A tryptophan on one of the target's helices is the landmark of this site, with tyrosines and glutamates around it and a second tryptophan on a loop. The target is a DUF7674 domain-containing protein from Pseudomonadota, and the binder is a nanobody. The structures and the effects on binding all come from computation, and none is measured.

Target sequence: MQTNSAFYLAARARFPDFAEKADRKYFEYWDEQPRAEGAYGWFESAANALNAEMKREGDLAGCSEFFEFVDSIFASASEEVRRCIDVSFVENLFWQVPPAKAAAYWNKLPPQLQALYVGFHNRPPI

Starting nanobody: QVQLQESGGGLVQAGGSLRLSCAASGNTYSLNSMGWYRQAPGKEREFVAAILRFGYTRYADSVKGRFTISRDNAKNTVYLQMNSLKPEDTAVYYCASPEKGYWGQGTQVTVSS

Predicted complex (target, then binder):
């Protein structure tokens, strides 16, 4: 995966229902429709859509599948895409999610992504 | 907690310029995207511009080519340079990190014809 635009398009193609939720978060905050040039910012909105799922304790399997997709991209991605995953996506996961509700989703987050989170936040969200 | 404080608003004639500043204080390491929004009397709040941690920028179509957002991470400050101001730009301007739920108190910009 070489660009954030390609990553954005792949995520939308693979997870259309989740992408719709992320698009609604993006529009709610930025008052515009997302597009490939805004891919970096879209992944912040994707993290916040997942945070909303965690707060309602919904769709653990779907969230886990999305985590595994992101993890599969990270290992061989360009520096641009790795930075997007690290800073725009992982850094913003679990924002204002109560620890008790975060635990199941944290346990499904692959170890590589967990390490990114702890590297920035200095502790897990649980 | 993060506090956002806008400054630099005021009264300016059409065609003039203003530079808004947004100083962030507190636990600012949690801020990724920052933006400017505006609200005119009797209207809904609208997006103006955003800047992301690594310098990516976005603008509303109504301000493209006239406004420039920039960021000084060392000072934890975001700027909005507003050129070629029009009466339609009259509003209260808010600095925000909306996905984190942080909003400033706003600064009034009034553009007279």
């Amino acid at each position: 995966m070489q660009t954030n635009s390609a990553f954005y398009l792949a995520a939308r193609a693979r997870f259309p229902d989740f992408a719709e939720k992320a698009d609604r978060k993006y529009f709610e905050y930025w008052d515009e429709q997302p597009r490939a040039e805004g891919a970096y910012g879209w992944f912040e909105s994707a993290a916040n859509a997942l945070n909303a799922e965690m707060k309602r304790e919904g769709d653990l399997a779907g969230c886990s599948e999305f985590f595994e997709f992101v993890d599969s991209i990270f290992a061989s991605a360009s520096e641009e895409v790795r930075r997007c995953i690290d800073v725009s996506f992982v850094e913003n996961l679990f924002w204002q999610v109560p620890p008790a509700k975060a635990a199941a989703y944290w346990n499904k987050l692959p170890p590589q992504l967990q390490a990114l989170y702890v590297g920035f936040h200095n502790r897990p969200p649980i | 907690q993060v506090q956002l404080q806008e400054s630099g608003g005021g009264l300016v004639q059409a065609g003039g310029s203003l530079r808004l500043s947004c100083a962030a204080s507190g636990n600012t390491y949690s801020l990724n995207s920052m933006g400017w929004y505006r609200q005119a009397p009797g209207k809904e709040r609208e997006f103006v511009a955003a800047i992301l941690r690594f310098g990516y920028t976005r603008y509303a179509d109504s301000v493209k080519g006239r406004f420039t957002i920039s960021r000084d991470n060392a000072k934890n400050t975001v700027y909005l340079q507003m050129n070629s101001l029009k009466p339609e730009d009259t509003a209260v301007y808010y600095c925000a990190s909306p996905e984190k739920g942080y909003w400033g108190q706003g600064t009034q910009v009034t553009v007279s014809s």

Residues are numbered sequentially along each chain, without an antibody numbering scheme. The landmark is the target's Trp30, contacted by the binder's Ser33 in CDR1, Phe47 in the framework, Ala50 in CDR2, and Pro98 and Glu99 in CDR3. CDR2 also covers the target's Tyr40 and Val87, while CDR3 reaches its loop residue Trp95. Every change is made in the binder, and each variant is compared with the reference, the best design up to that point.

The R58F+P98F+E99M variant is predicted to perform far worse than the reference, here the starting design. In CDR2, Arg58 originally forms a salt bridge with the target's Glu32. In CDR3, Pro98 rests on the target's Tyr29 and Trp30, and Glu99 hydrogen-bonds to its Trp30, Ser45 and Asn48. The variant has no reliable placement, so its contacts are unknown. A phenylalanine may be too bulky for the proline's spot, but the changes are not tested separately.

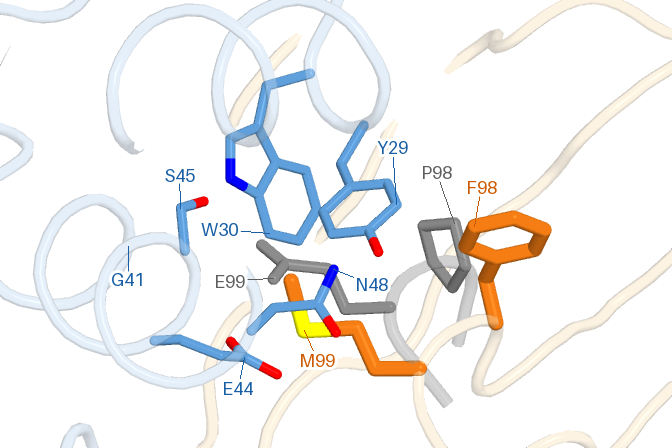
E99M and P98F near the target's Tyr29, Trp30 and Glu44, with old side chains gray, new ones orange and target residues blue. These views use one predicted model apiece and draw its polar contacts as dashes; the description keeps to bonds found in a majority of the models.

The computed effect of F54L+E99M on binding is positive. Leu54 in CDR2 covers the target's Tyr40, Arg83 and Val87, as the phenylalanine did. Met99 gives up the glutamate's hydrogen bonds but still lies against the target's Tyr29, Glu44 and Ser45. Removing a negative charge from beside Glu44 plausibly relieves repulsion, though either change could be responsible. The binder's Ser33 and Phe47 also gain backbone hydrogen bonds with the target's Glu44 and Asp31, respectively. Both changes enter the reference.

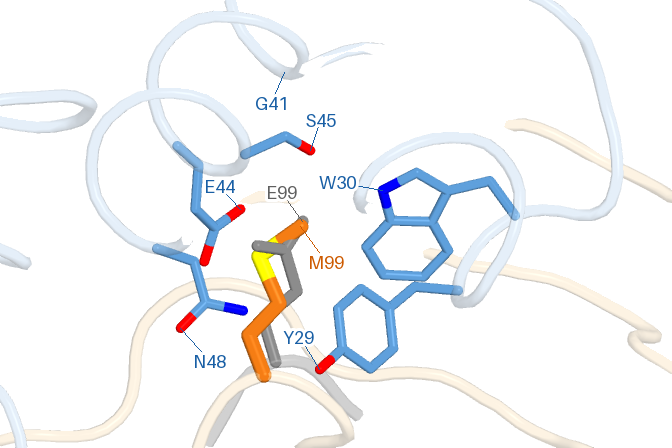
E99M beside the target's Tyr29, Glu44, Ser45 and Asn48.

According to the prediction, S33T+R53K+K100R makes the binder better at holding the target. Thr33 keeps the serine's contact with the target's Trp30 and a hydrogen bond to Glu44, but loses the backbone one. Lys53 in CDR2 preserves the salt bridge to the target's Glu91, leaves Phe120 and adds a backbone hydrogen bond with Tyr40. Arg100 in CDR3 still engages the target's Asn92 and Trp95, minus a backbone hydrogen bond with the latter. These conservative changes are all carried forward, with their individual shares unresolved.

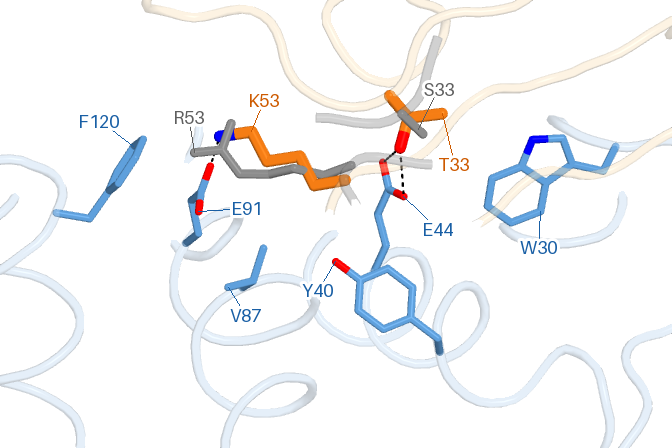
R53K and S33T with the target's Trp30, Tyr40, Glu44 and Glu91.

With R58M, the model expects the nanobody to bind the target better. Methionine gives up the arginine's salt bridge to the target's Glu32 and hydrogen bond to Tyr26, yet stays against the rings of Tyr26 and Trp30. The binder's Tyr29 also slips off the target's Phe120. Burying a charge costs hydration, so a flexible, nonpolar side chain probably suits this aromatic surface more than a salt bridge does. Met58 joins the reference.

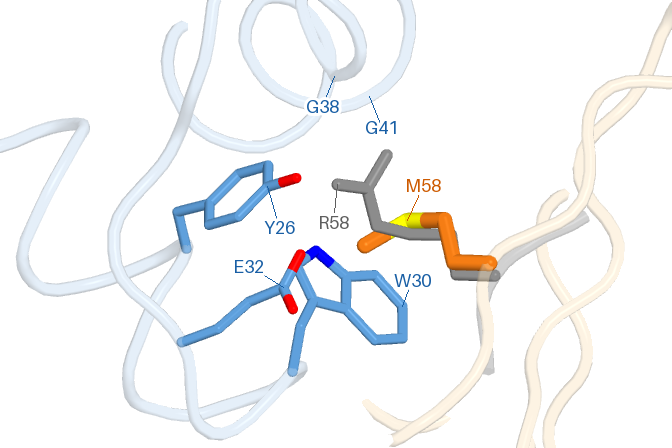
R58M beside the target's Tyr26, Trp30 and Glu32.

The complex with the L31E+L52K variant is predicted to be much less tight than the reference. Leu31 in CDR1 only grazes the target's Glu91, while Leu52 in CDR2 lies on its Tyr40. No dependable arrangement emerges for the variant. Glu31 could bring like charges together, and Lys52 could bury a charge against an aromatic ring, but both explanations are inferences.

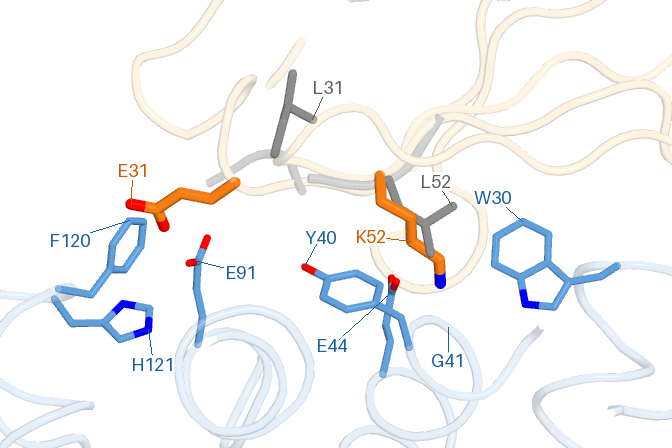
L52K and L31E, laid onto the reference pose, near the target's Trp30, Tyr40 and Glu91.

For S30R+L54F, the computed verdict is binding greatly weakened relative to the reference. Arg30 in CDR1 touches the target's Trp95, as the serine did, and Phe54 meets the same target residues as the leucine. Elsewhere, the binder's Lys53 loses its backbone hydrogen bond with the target's Tyr40, and its Tyr56 loses a hydrogen bond to Asn4. The larger side chains may nudge CDR2 aside, although the contacts hardly account for so large a drop.

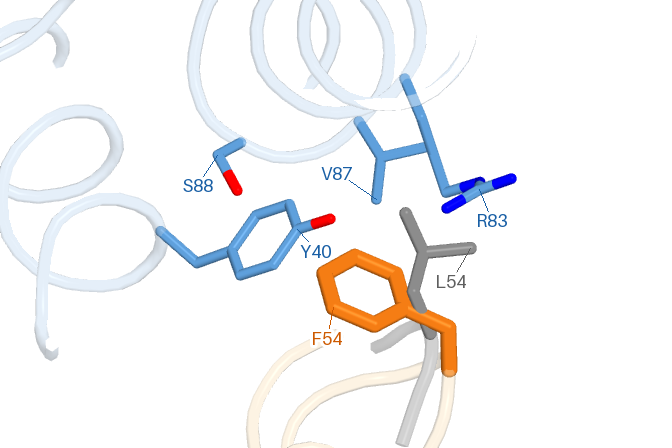
L54F against the target's Tyr40, Arg83 and Val87.

Against the target, Y29K+L54Y+R100L is expected to perform much worse than the reference. The binder's Tyr29, in CDR1, only brushes the target's Phe120, whereas Leu54 and Arg100 have established contacts. The variant cannot be placed with confidence. Leucine at 100 cannot offer a side-chain hydrogen bond to the target's Asn92, and tyrosine adds bulk at 54, so there are several possible causes.

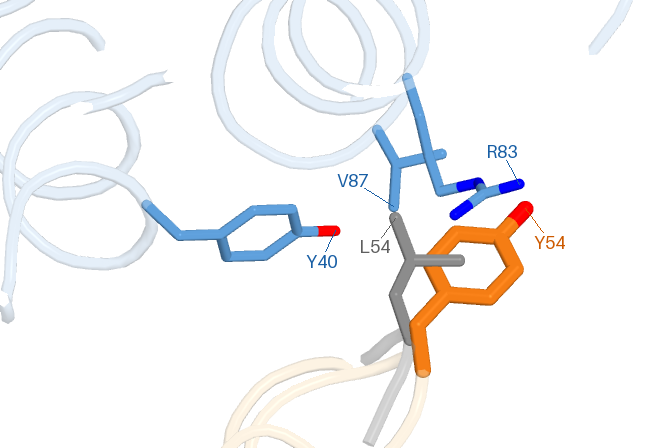
L54Y with the target's Tyr40, Arg83 and Val87.

The predicted effect of Y29R+L54F+R100D on binding is strongly negative. The same binder positions change, and again the model finds no convincing fit. Aspartate shortens the side chain that reached the target's Asn92 and Trp95, and puts a negative charge in the neighborhood of Glu91. Rings at 54 recur in these setbacks, but always with other changes, and the starting design accommodates one.

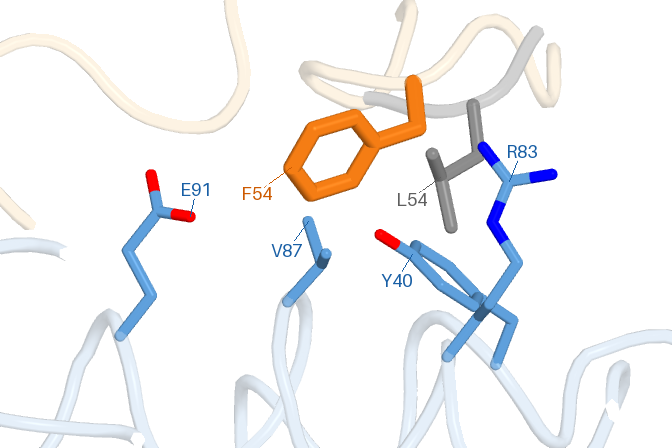
L54F, laid onto the reference pose, near the target's Tyr40, Arg83 and Val87.

By the calculation, R100K leaves the binder about as good at holding the target as before. Lysine keeps the hydrogen bond to the target's Asn92 and the contact with Trp95, and restores the backbone hydrogen bond with Trp95. Both residues offer a long chain with a positive tip, which appears to make them interchangeable here. The reference keeps Arg100.

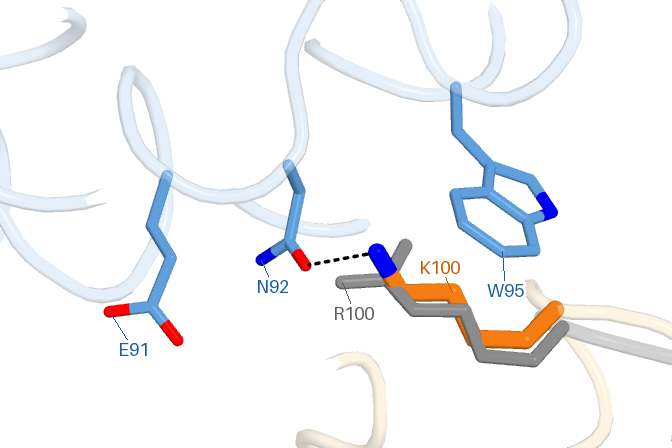
R100K beside the target's Glu91, Asn92 and Trp95.

With A50S+P98V+R100W, the model expects the nanobody to bind far worse. In the reference, the compact Ala50 and Pro98 both touch the target's Trp30. Serine adds polarity there, valine removes proline's constraint on the backbone, and tryptophan replaces a flexible cation with a broad ring. With no trustworthy structure for the variant, none can be singled out.

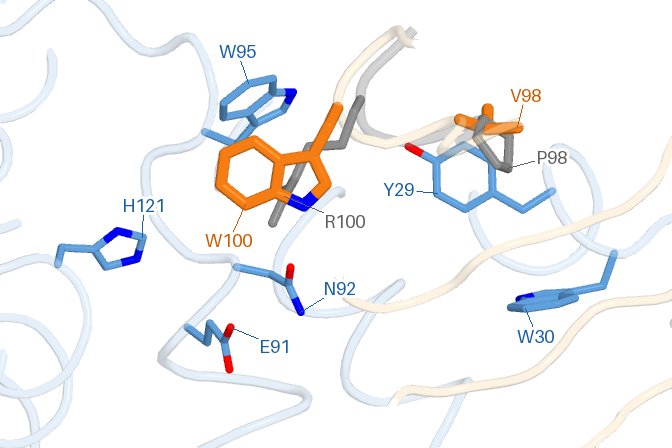
R100W and P98V near the target's Tyr29, Trp30, Asn92 and Trp95.

The K53R complex is computed to be less tight than the reference. Arginine retains the salt bridge to the target's Glu91 and the contact with Val87, and both it and the binder's Tyr29 now reach Phe120. The backbone hydrogen bond with the target's Tyr40 disappears. This single change shows that more contact need not help. The slimmer lysine may simply fit better, and it stays.

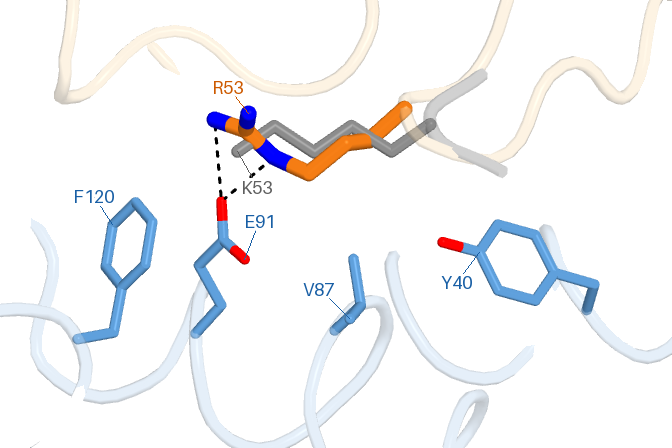
K53R among the target's Tyr40, Val87, Glu91 and Phe120.

For L31E+Y56W+R100Y, the prediction is binding much weaker than that of the reference. Glu31 makes no lasting contact. Trp56 in CDR2 stays on the target's Tyr40 but lacks the tyrosine's hydrogen bond to Asn4. Tyr100 preserves the contacts with the target's Asn92 and Trp95, without the charge. The binder's Asn32 also loses a hydrogen bond to the target's Glu91, and its Leu54 leaves Tyr40, suggesting a disturbance beyond the changed positions.

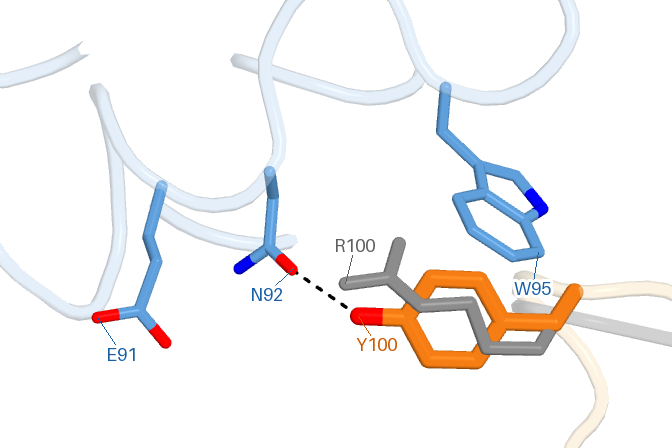
R100Y beside the target's Glu91, Asn92 and Trp95.

The A50P+K53T+Y56D variant is modelled as performing far worse than the reference, and its position on the target is uncertain. Proline at 50 could distort the strand that faces the target's Trp30. Threonine cannot replace the salt bridge from Lys53 to the target's Glu91, and aspartate removes the ring that lay on its Tyr40. Any of these could contribute.

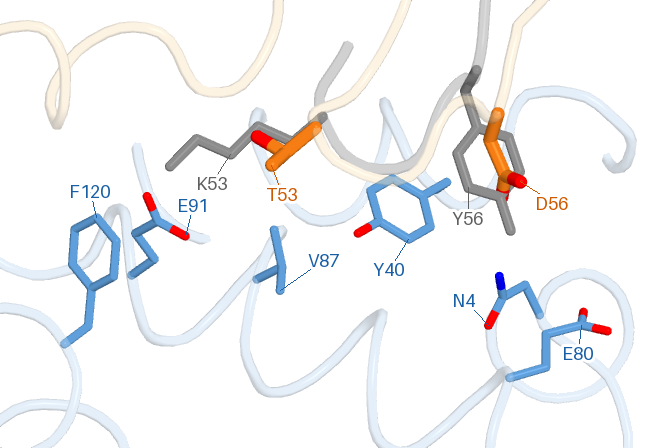
K53T and Y56D near the target's Asn4, Tyr40 and Glu91.

The expected effect of Y56L+P98L+M99V on binding is sharply negative, again without a reliable structure. Leu56 lacks the hydroxyl for bonding to the target's Asn4, and Leu98 replaces the rigid proline on its Tyr29 and Trp30. Valine may be too short to follow Met99 along the target's Tyr29, Glu44, Ser45 and Asn48. All the new residues are nonpolar, so that property alone seems insufficient.

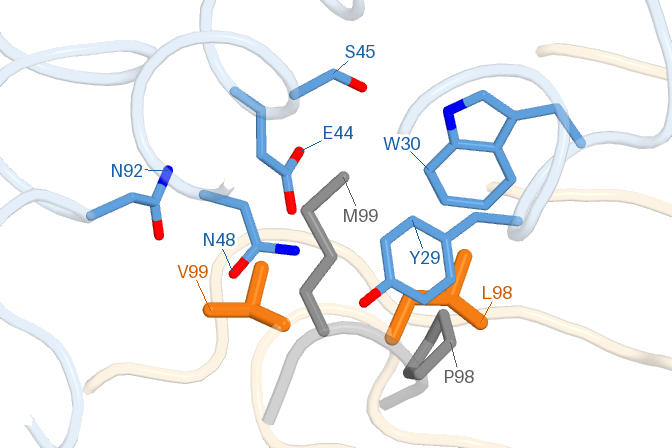
M99V and P98L, laid onto the reference pose, near the target's Tyr29, Trp30 and Glu44.

According to the prediction, S30G+T33S+R100H makes the binder much worse at holding the target. Gly30 leaves the target's Trp95, while Ser33 keeps the threonine's contacts. His100 stays on Trp95 but loses the hydrogen bond to the target's Asn92. The binder's Tyr29 gains a hold on the target's Phe120, and its Lys53 loses the backbone bond with Tyr40. The losses around Trp95 and Asn92 offer a plausible explanation.

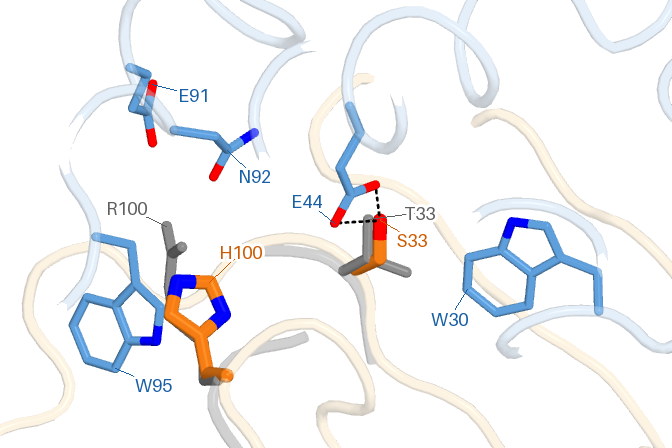
R100H and T33S with the target's Trp30, Glu44, Asn92 and Trp95.

With T33S+L52F+R100K, the model expects the nanobody to bind better. Where Leu52 touched only the target's Tyr40, Phe52 also reaches its Trp30 and Gly41. Ser33 and Lys100 recover their backbone hydrogen bonds with the target's Glu44 and Trp95, respectively. Lys53 loses its own with the target's Tyr40, so that bond appears dispensable. Since R100K alone is neutral, the ring filling space between the target's aromatics is an attractive explanation, though T33S may contribute. All three changes enter the reference.

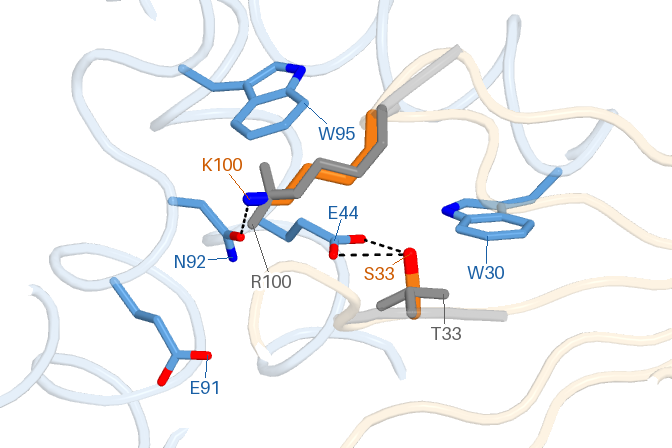
R100K and T33S with the target's Trp30, Glu44, Asn92 and Trp95.

The K53V complex is predicted to be far less tight than the reference. Valine still touches the target's Val87 but loses the contact and salt bridge with Glu91. The binder's Ser30 and Asn32 also come away from the target's Trp95 and Asn92, respectively, and its Asp61 approaches the like-charged Glu32. The salt bridge probably helps position the whole interface, and Lys53 is retained.

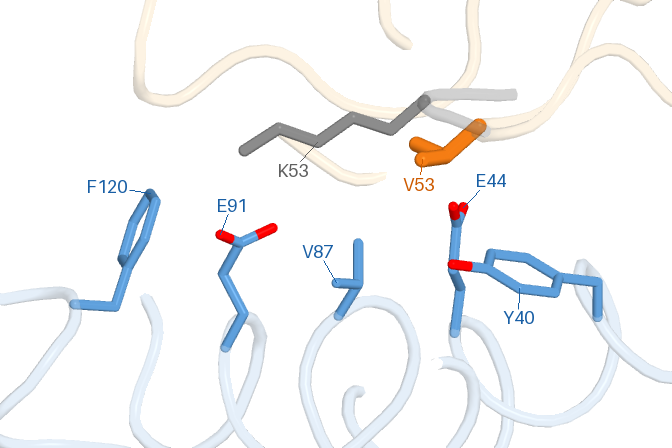
K53V near the target's Tyr40, Val87 and Glu91.

The best design overall carries L52F+R53K+F54L+R58M+E99M relative to the start, with positions 33 and 100 back at their original residues. It is predicted to bind far better than the starting nanobody, and its interface is modelled with confidence.

Final nanobody: QVQLQESGGGLVQAGGSLRLSCAASGNTYSLNSMGWYRQAPGKEREFVAAIFKLGYTMYADSVKGRFTISRDNAKNTVYLQMNSLKPEDTAVYYCASPMKGYWGQGTQVTVSS

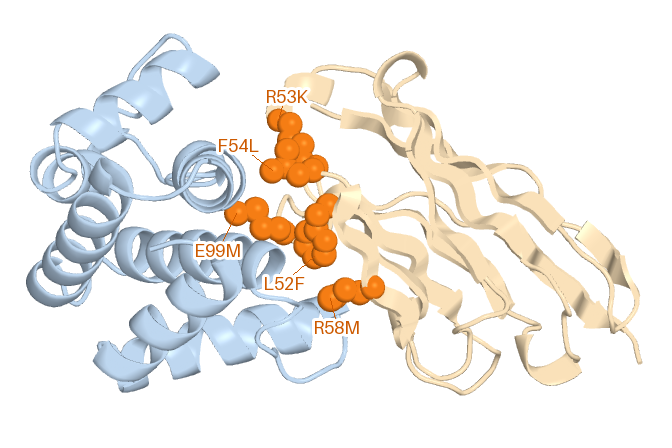
The final complex, with the target pale blue, the binder pale orange and side chains that differ from the start as orange spheres.

For this target, the predictions favor well-fitted nonpolar cover over its aromatic residues. The binder's Phe47, Ala50, Phe52, Met58 and Pro98 surround the target's Trp30, while Phe52, Leu54 and Tyr56 cover its Tyr40. Beside the target's Glu44, they favor the long, uncharged Met99 and a small hydroxyl-bearing residue at binder position 33. Positive charge suits binder position 53, where lysine is preferred to arginine opposite the target's Glu91, and position 100, where either serves against its Asn92 and Trp95.

The clearest things to avoid are a short nonpolar residue at binder position 53 and a return to arginine at 58. The predictions also disfavor replacing Pro98, placing glutamate at 31 or a charge at 52, restoring a ring at 54, and giving up lysine or arginine at 100, although that evidence comes only from combined changes.